Designing a minibinder for a Synergistales cell division protein

The target, a Synergistales cell division protein or one domain of it: MKNPGSDHRAIVLGEQIFVDLWALLGFEGVVCEDPSSVGEILKTLLDGSVSLVVVEEGWFEKVPEFVRNRLSKMQKPVWVAFPGLKSSLG

The starting binder, of 94 residues: SDDDLEEIIRLLARLLKHMIDRFNGKEPEKSDEEIIKDVKKLKKLKKKLKKDGRDRKLDRIGRKFVRKLVAAAKNGSSEALAEVLREALEALLD

Predicted starting complex, target first:
């Protein structure tokens, strides 16, 4: 869902359940189940319209280190890692 | 219906409290599995509420929350982020 004012997009990125959680709070959801595949979607995240990307801590740690370090240093979008939900359904 | 909205508000408040506790490094009262079930239920209820055109209050709160969280993230303070989460919870509970 696109927000009013394209320069203020806030995206949650990660596994489906984490994305669902943040989308309920108003974030635009982008599902990427495999963190090593994040490079395939970076064009859509880094087009200048996104101000904030929220990721799950555990998921983000599995992003290749070179990519993660570059993303963590960005000022637009700002990348923020939050504690995630357990996905164990035992 | 209005019952669906009330249930959504209660479930969102539980989710926000859980997130605040996790963000602050505190042990949450509810298991993650219970919260995951709440997320799934909320997703269905919110979709139903949007179909009825009754989601304007939630959309307004969400936009304000996102705007404040973006501002807090630019400052880089974890305490500013936690405060935005607390404010969103208070807005849901009036």
């Amino acid at each position: 869902m696109k927000n009013p004012g394209s320069d203020h997009r806030a995206i949650v990125l990660g596994e489906q359940i984490f994305v669902d959680l943040w989308a309920l709070l108003g974030f635009e959801g982008v599902v990427c189940e495999d963190p090593s595949s994040v490079g395939e979607i970076l064009k859509t995240l880094l087009d200048g319209s996104v101000s904030l990307v929220v990721v799950e801590e555990g998921w983000f740690e599995k992003v290749p280190e070179f990519v993660r370090n570059r993303l963590s240093k960005m000022q637009k979008p700002v990348w923020v890692a939050f504690p995630g939900l357990k996905s164990s359904l035992g | 219906s209005d019952d669906d909205l009330e249930e959504i508000i209660r479930l969102l408040a539980r989710l926000l409290k859980h997130m605040i506790d996790r963000f602050n490094g505190k042990e949450p009262e509810k298991s993650d599995e219970e919260i995951i079930k709440d997320v799934k239920k909320l997703k269905k209820l919110k979709k139903k509420l949007k179909k009825d055109g009754r989601d304007r209050k939630l959309d307004r709160i969400g936009r304000k929350f996102v705007r404040k969280l973006v501002a807090a993230a630019k400052n880089g303070s974890s305490e500013a982020l936690a405060e935005v989460l607390r404010e969103a919870l208070e807005a849901l509970l009036d």

The site is largely hydrophobic. Binder helices 1 and 2 meet the target's helical face from I17 to L25, with its acidic D20, and the loop from F82 to K86. Helix 3 covers target G26, F27, L52 and V78, and helix 4 reaches target V80 and F82.

All structures and binding effects here are computed, not measured. Each candidate edits the reference, the best binder so far.

Is it true that R22->Q, F23->L and A73->P would leave binding unaffected?

Result: Yes, predicted binding is essentially unchanged, and the reference stays. Q22 keeps the hydrogen bond to the target's G84 backbone but leaves P83, which L23 picks up alongside F82. P73 loses target V78. Gains and losses may cancel.

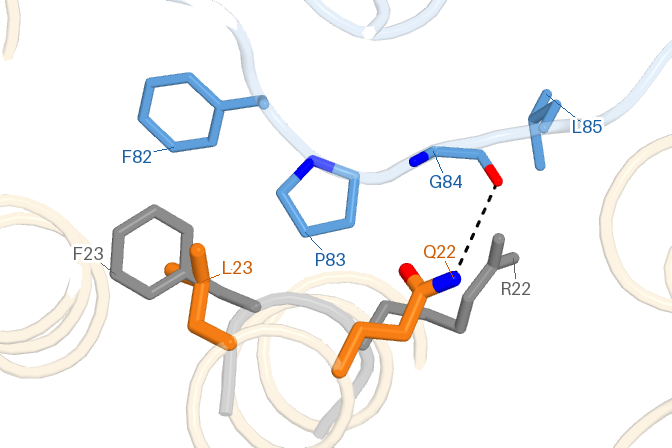
R22->Q and F23->L near target F82, P83 and G84, with old side chains gray, new ones orange and target residues blue. Only one of the repeated predictions is pictured each time, with dashes for its possible hydrogen bonds; some don't hold up in repeat predictions, and the text doesn't count them.

What is the expected effect of K46->Y and A73->V?

Result: They are expected to diminish binding. K46 lies against target L24 and A73 against target V78. The candidate has no reliable pose, so whether either bulkier replacement crowds its neighbor is unknown.

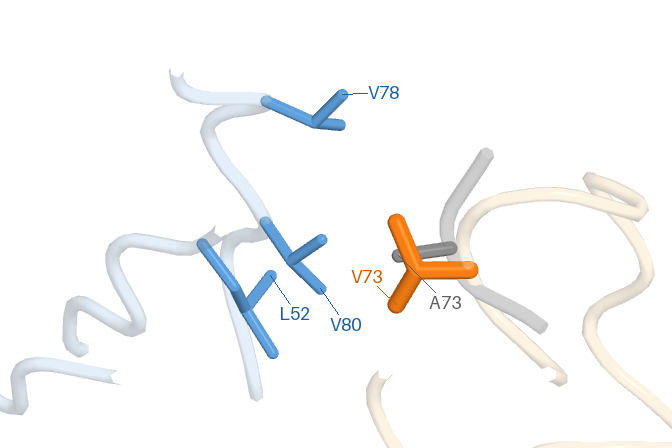
A73->V beside target L52, V78 and V80.

Before we order D32->F and K43->N, do they hurt binding?

Result: Yes, predicted binding suffers badly, and no convincing complex forms. In the reference, D32 touches target K86 and K43 makes a salt bridge with target D20. Both edits remove a charge facing its opposite, a plausible cost.

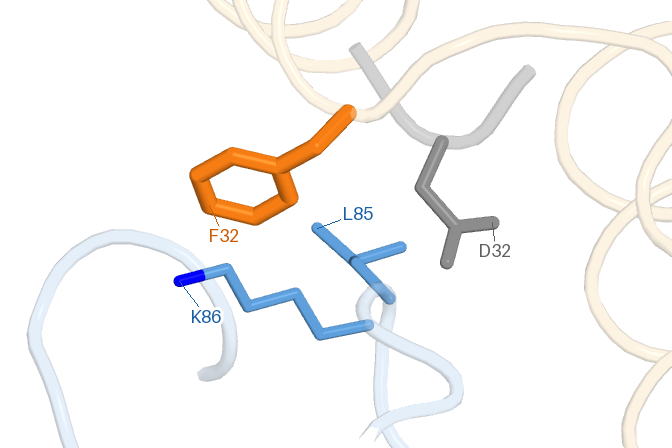
D32->F beside target L85 and K86.

Are R22->L and K43->L harmful or helpful to the complex?

Result: Harmful, by prediction. L22 only grazes target P83 and G84, losing arginine's hydrogen bond. L43 rests on target D20 and L24 but cannot form the salt bridge. Hydrophobic contact seems a poor substitute for these polar links.

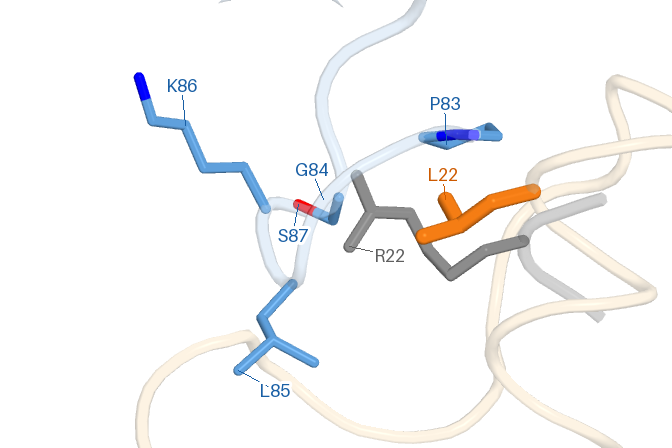
R22->L beside target P83, G84 and L85.

Do H18->W and S77->T sacrifice binding strength?

Result: No, predicted strength improves greatly, and this becomes the reference. In helix 1, H18 hardly reaches target L85, whereas the broad ring of W18 settles against both F82 and L85. Position 77, in a loop, makes no lasting contact either way, so tryptophan is the likelier cause, though it is not tested alone.

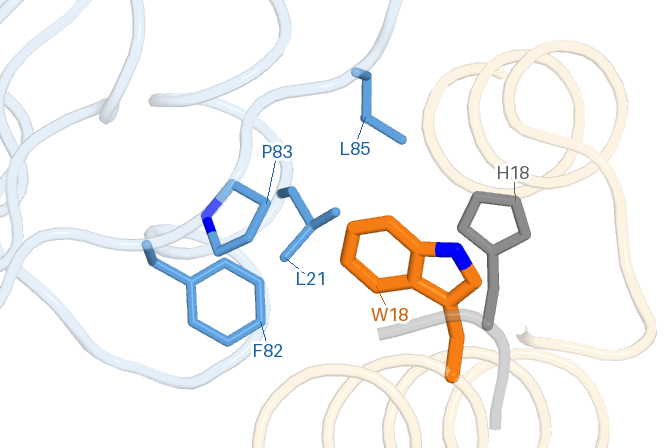
H18->W among target L21, F82, P83 and L85.

I35->V, V39->M and F65->Y: good idea or bad idea?

Result: Bad idea; modelled binding drops sharply. V35 still meets target L85, and M39 adds L85 to valine's contacts. But Y65 loses phenylalanine's hold on target L25, and binder K43 stops packing against target D20. The added hydroxyl may suit that greasy patch poorly, or the long methionine may displace its neighbors.

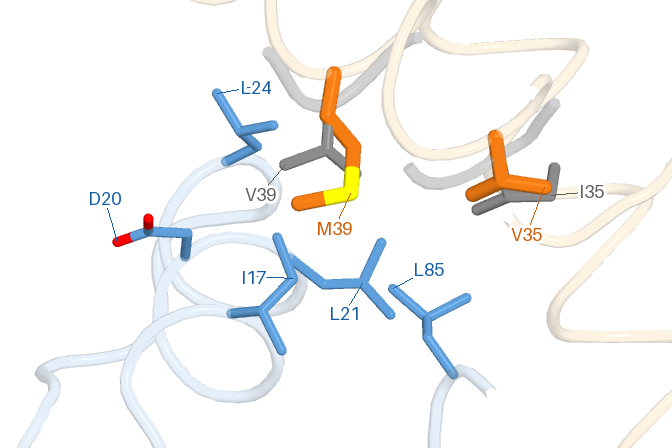
V39->M and I35->V near target I17, L21, L24 and L85.

Would L15->Y, K43->A and F65->N leave binding unaffected?

Result: No, predicted binding falls steeply, with no dependable pose. L15 only brushes target L24, but K43 pairs with target D20 and F65 covers target L25. Giving up a charge pair and a hydrophobic ring together could explain the fall.

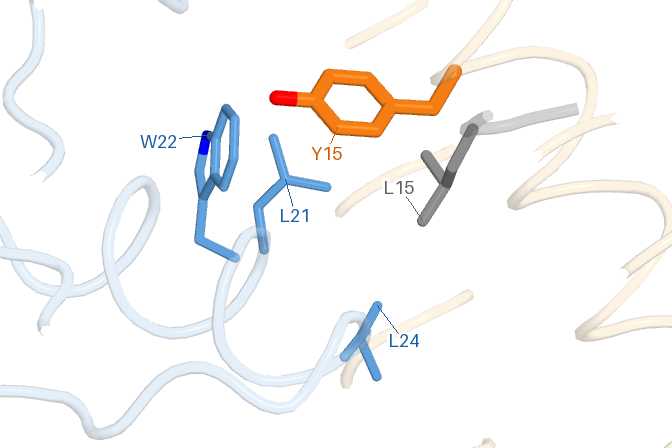
L15->Y near target L21, W22 and L24.

In short, what should we expect from I36->F and V66->Y?

Result: Much weaker predicted binding. F36 keeps target I17 and L85, and Y66 keeps target G26 and F27. Elsewhere, despite some new contacts, W18 loses target F82 and F65 loses target L25. The larger rings may push the binder out of its close fit.

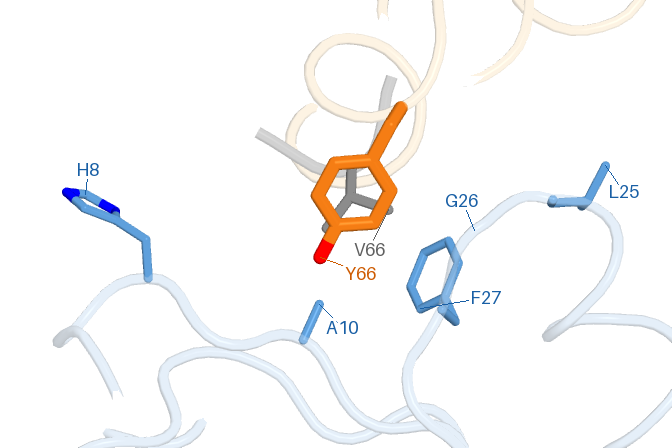
V66->Y near target L25, G26 and F27.

If we order L42->T and A73->W, does binding suffer?

Result: Yes, in the model it does. The smaller, more polar T42 still touches target L24, and W73 extends alanine's contact with target L52 to V80. Meanwhile W18 leaves target F82 and F23 leaves target W22, so extra reach in helix 3 may come at helix 1's expense.

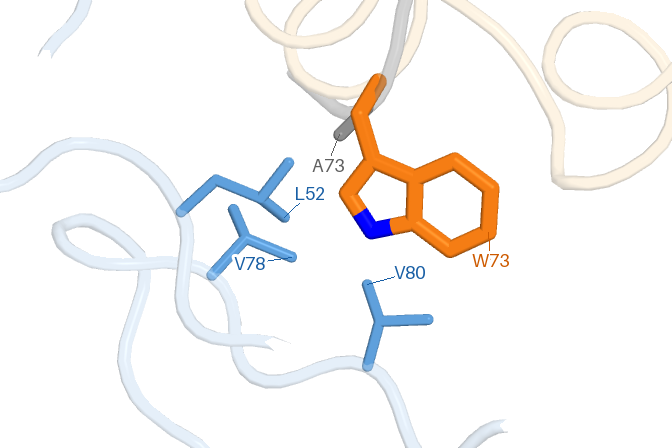
A73->W beside target L52, V78 and V80.

Do D32->M and I36->E help or harm the complex?

Result: They are predicted to harm it greatly. M32 keeps target L85 but loses aspartate's hydrogen bond to the K86 backbone. E36 gives up target L85 and puts a charge against the nonpolar I17, probably a costly placement. W18 also loses target F82.

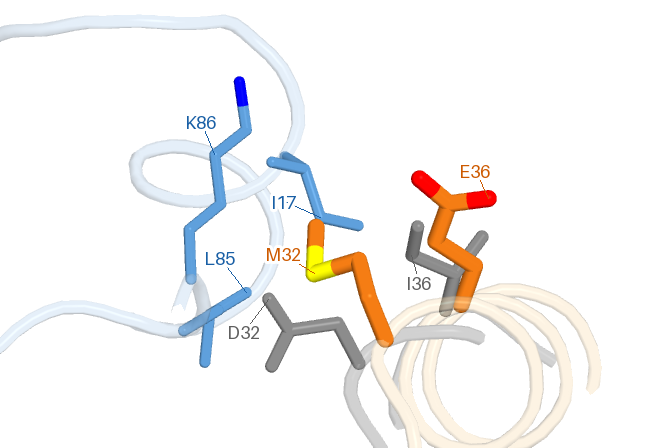
D32->M and I36->E near target I17, L85 and K86, with the old binder laid onto the new pose.

Is strength sacrificed by I36->W, F65->W and L69->V?

Result: Yes, a great deal of predicted strength is lost. W36 retains target I17 but not L85, W65 scarcely meets target L25, and the shorter V69 keeps target F27 but loses L52. Every replacement is hydrophobic, which suggests that shape matters as well as greasiness.

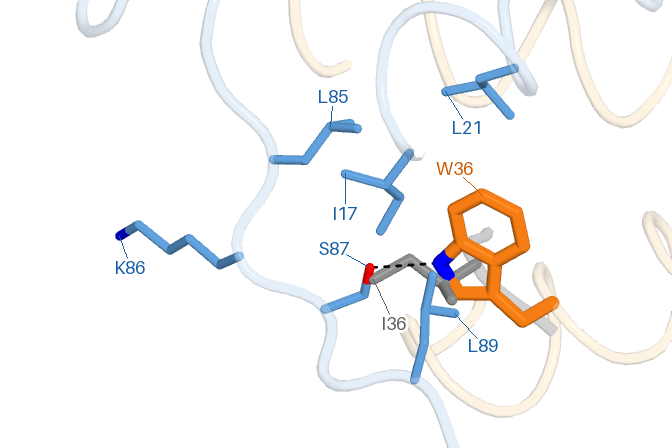
I36->W near target I17, L21 and L85.

How about L16->F and R67->L, a good idea or a bad one?

Result: A bad one; computed binding drops. F16 makes firmer contact with target L25 than leucine does, but L67 loses arginine's contact with target H8. That loss may outweigh the gain, though the edits are not tested separately.

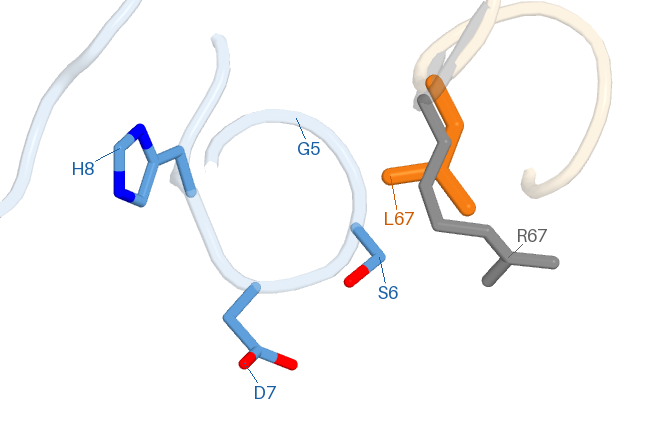
R67->L near target D7 and H8.

Is it true that V39->L, L42->P and V70->R would make no difference?

Result: No, predicted binding drops heavily, and the pose is uncertain. In the reference, V39 and L42 lie on the target helix around L24, and V70 touches target H8 and L52. Proline probably disrupts helix 2, while arginine brings charge to a largely nonpolar spot.

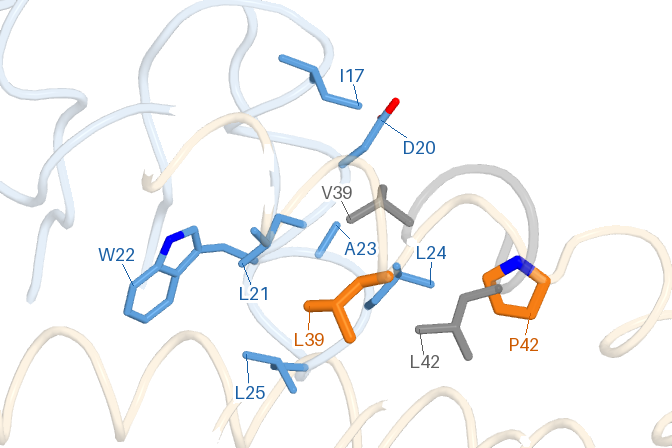
V39->L and L42->P near target D20, L21 and L24, with the candidate laid onto the earlier design's pose.

What effect is expected from E33->D and V39->I?

Result: They are expected to enhance binding, and this is the new reference. E33 has no stable partner, but the shorter D33 hydrogen bonds to both the backbone and side chain of target S88. I39 keeps valine's contacts with target I17, D20, L21 and L24, perhaps filling the space better while remaining beta-branched. Either edit could contribute.

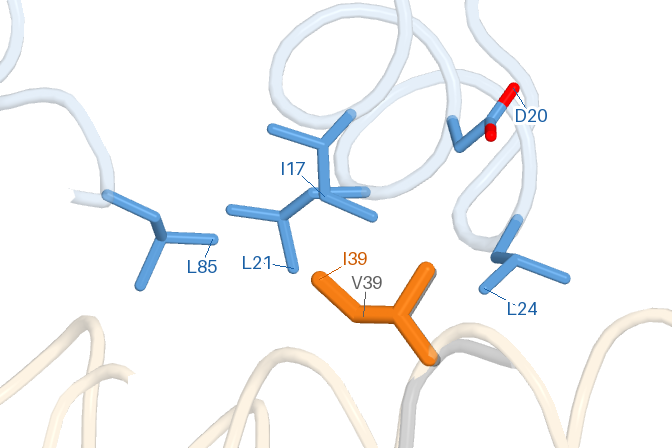
V39->I among target I17, D20, L21 and L24.

Before K43->R and R67->K go on the order sheet, do they hurt?

Result: Yes, predicted binding suffers. R43 preserves the salt bridge to target D20, and K67 still touches target H8, so the edited positions do not explain the drop. Elsewhere, D33 loses its hydrogen bonds to target S88, which may matter.

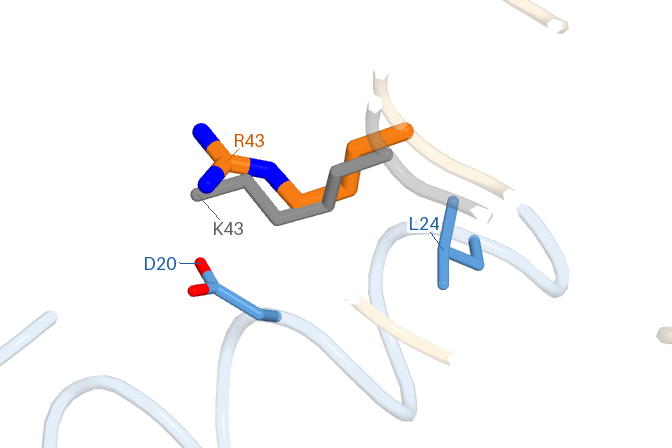
K43->R beside target D20 and L24.

Are R22->K, L69->M and V70->I harmful or helpful?

Result: Helpful, by prediction, and they enter the reference. K22 keeps arginine's contacts with target F82 and P83. M69 stays on target W22 and F27 but releases L52. I70 holds target L52 and also reaches H8, A10 and S51, while F65 gains target F27. Fuller packing along helix 3 is a plausible explanation.

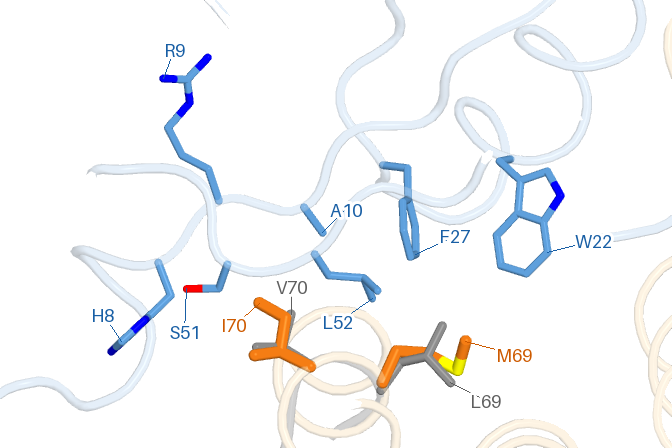
V70->I and L69->M among target H8, A10, W22, F27, S51 and L52.

Do K22->D, K43->Y and V66->A cost binding strength?

Result: Yes, the predicted cost is large, and no trustworthy pose emerges. The edits shorten and reverse the charge of the side chain on target F82 and P83, remove the partner of target D20, and shrink the cover over target G26 and F27. Any of these could be responsible.

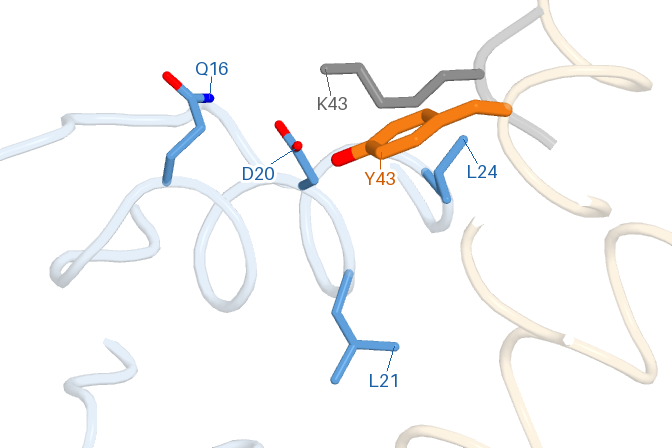
K43->Y near target D20 and L24, with the candidate laid onto the earlier design's pose.

The best design carries H18->W, R22->K, E33->D, V39->I, L69->M, V70->I and S77->T. It has a confidently modelled interface and is predicted to bind far better than the start.

Its sequence: SDDDLEEIIRLLARLLKWMIDKFNGKEPEKSDDEIIKDIKKLKKLKKKLKKDGRDRKLDRIGRKFVRKMIAAAKNGTSEALAEVLREALEALLD

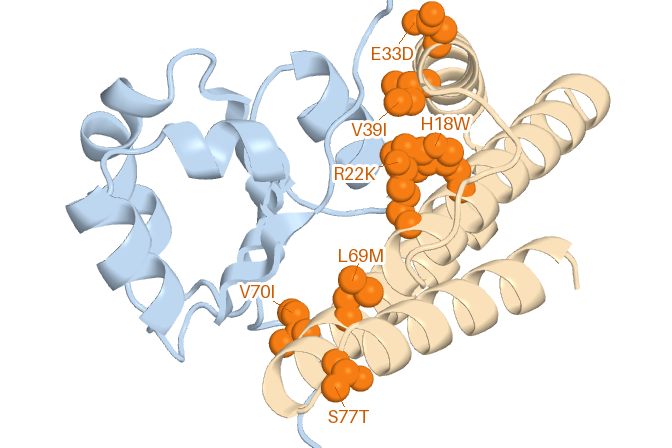
The final complex, with the target pale blue, the binder pale orange and side chains that differ from the start as orange spheres.

So what does this target want? The predictions favor tryptophan at binder position 18, against target F82 and L85, with M19 and F23 on target W22 and F82. They favor aliphatic side chains at 35, 36, 39 and 42, covering target I17, L21, L24 and L85. In helix 3, they favor F65, V66, M69 and I70 over target L25, F27 and L52, with a small residue at 73.

Around that core, the predictions favor aspartates at 32 and 33 for the target's K86 backbone and S88, and lysine at 43 for target D20. Every candidate that replaces K43 fares worse, though always with other edits alongside.

They disfavor large rings at 36 and 66, charge at 36 or 70, replacing F65, and proline at 42. Since edits come in groups, these warnings are inferences. Modest enlargements that preserve existing contacts, and added bulk where a side chain falls short, as at 18, look the most promising.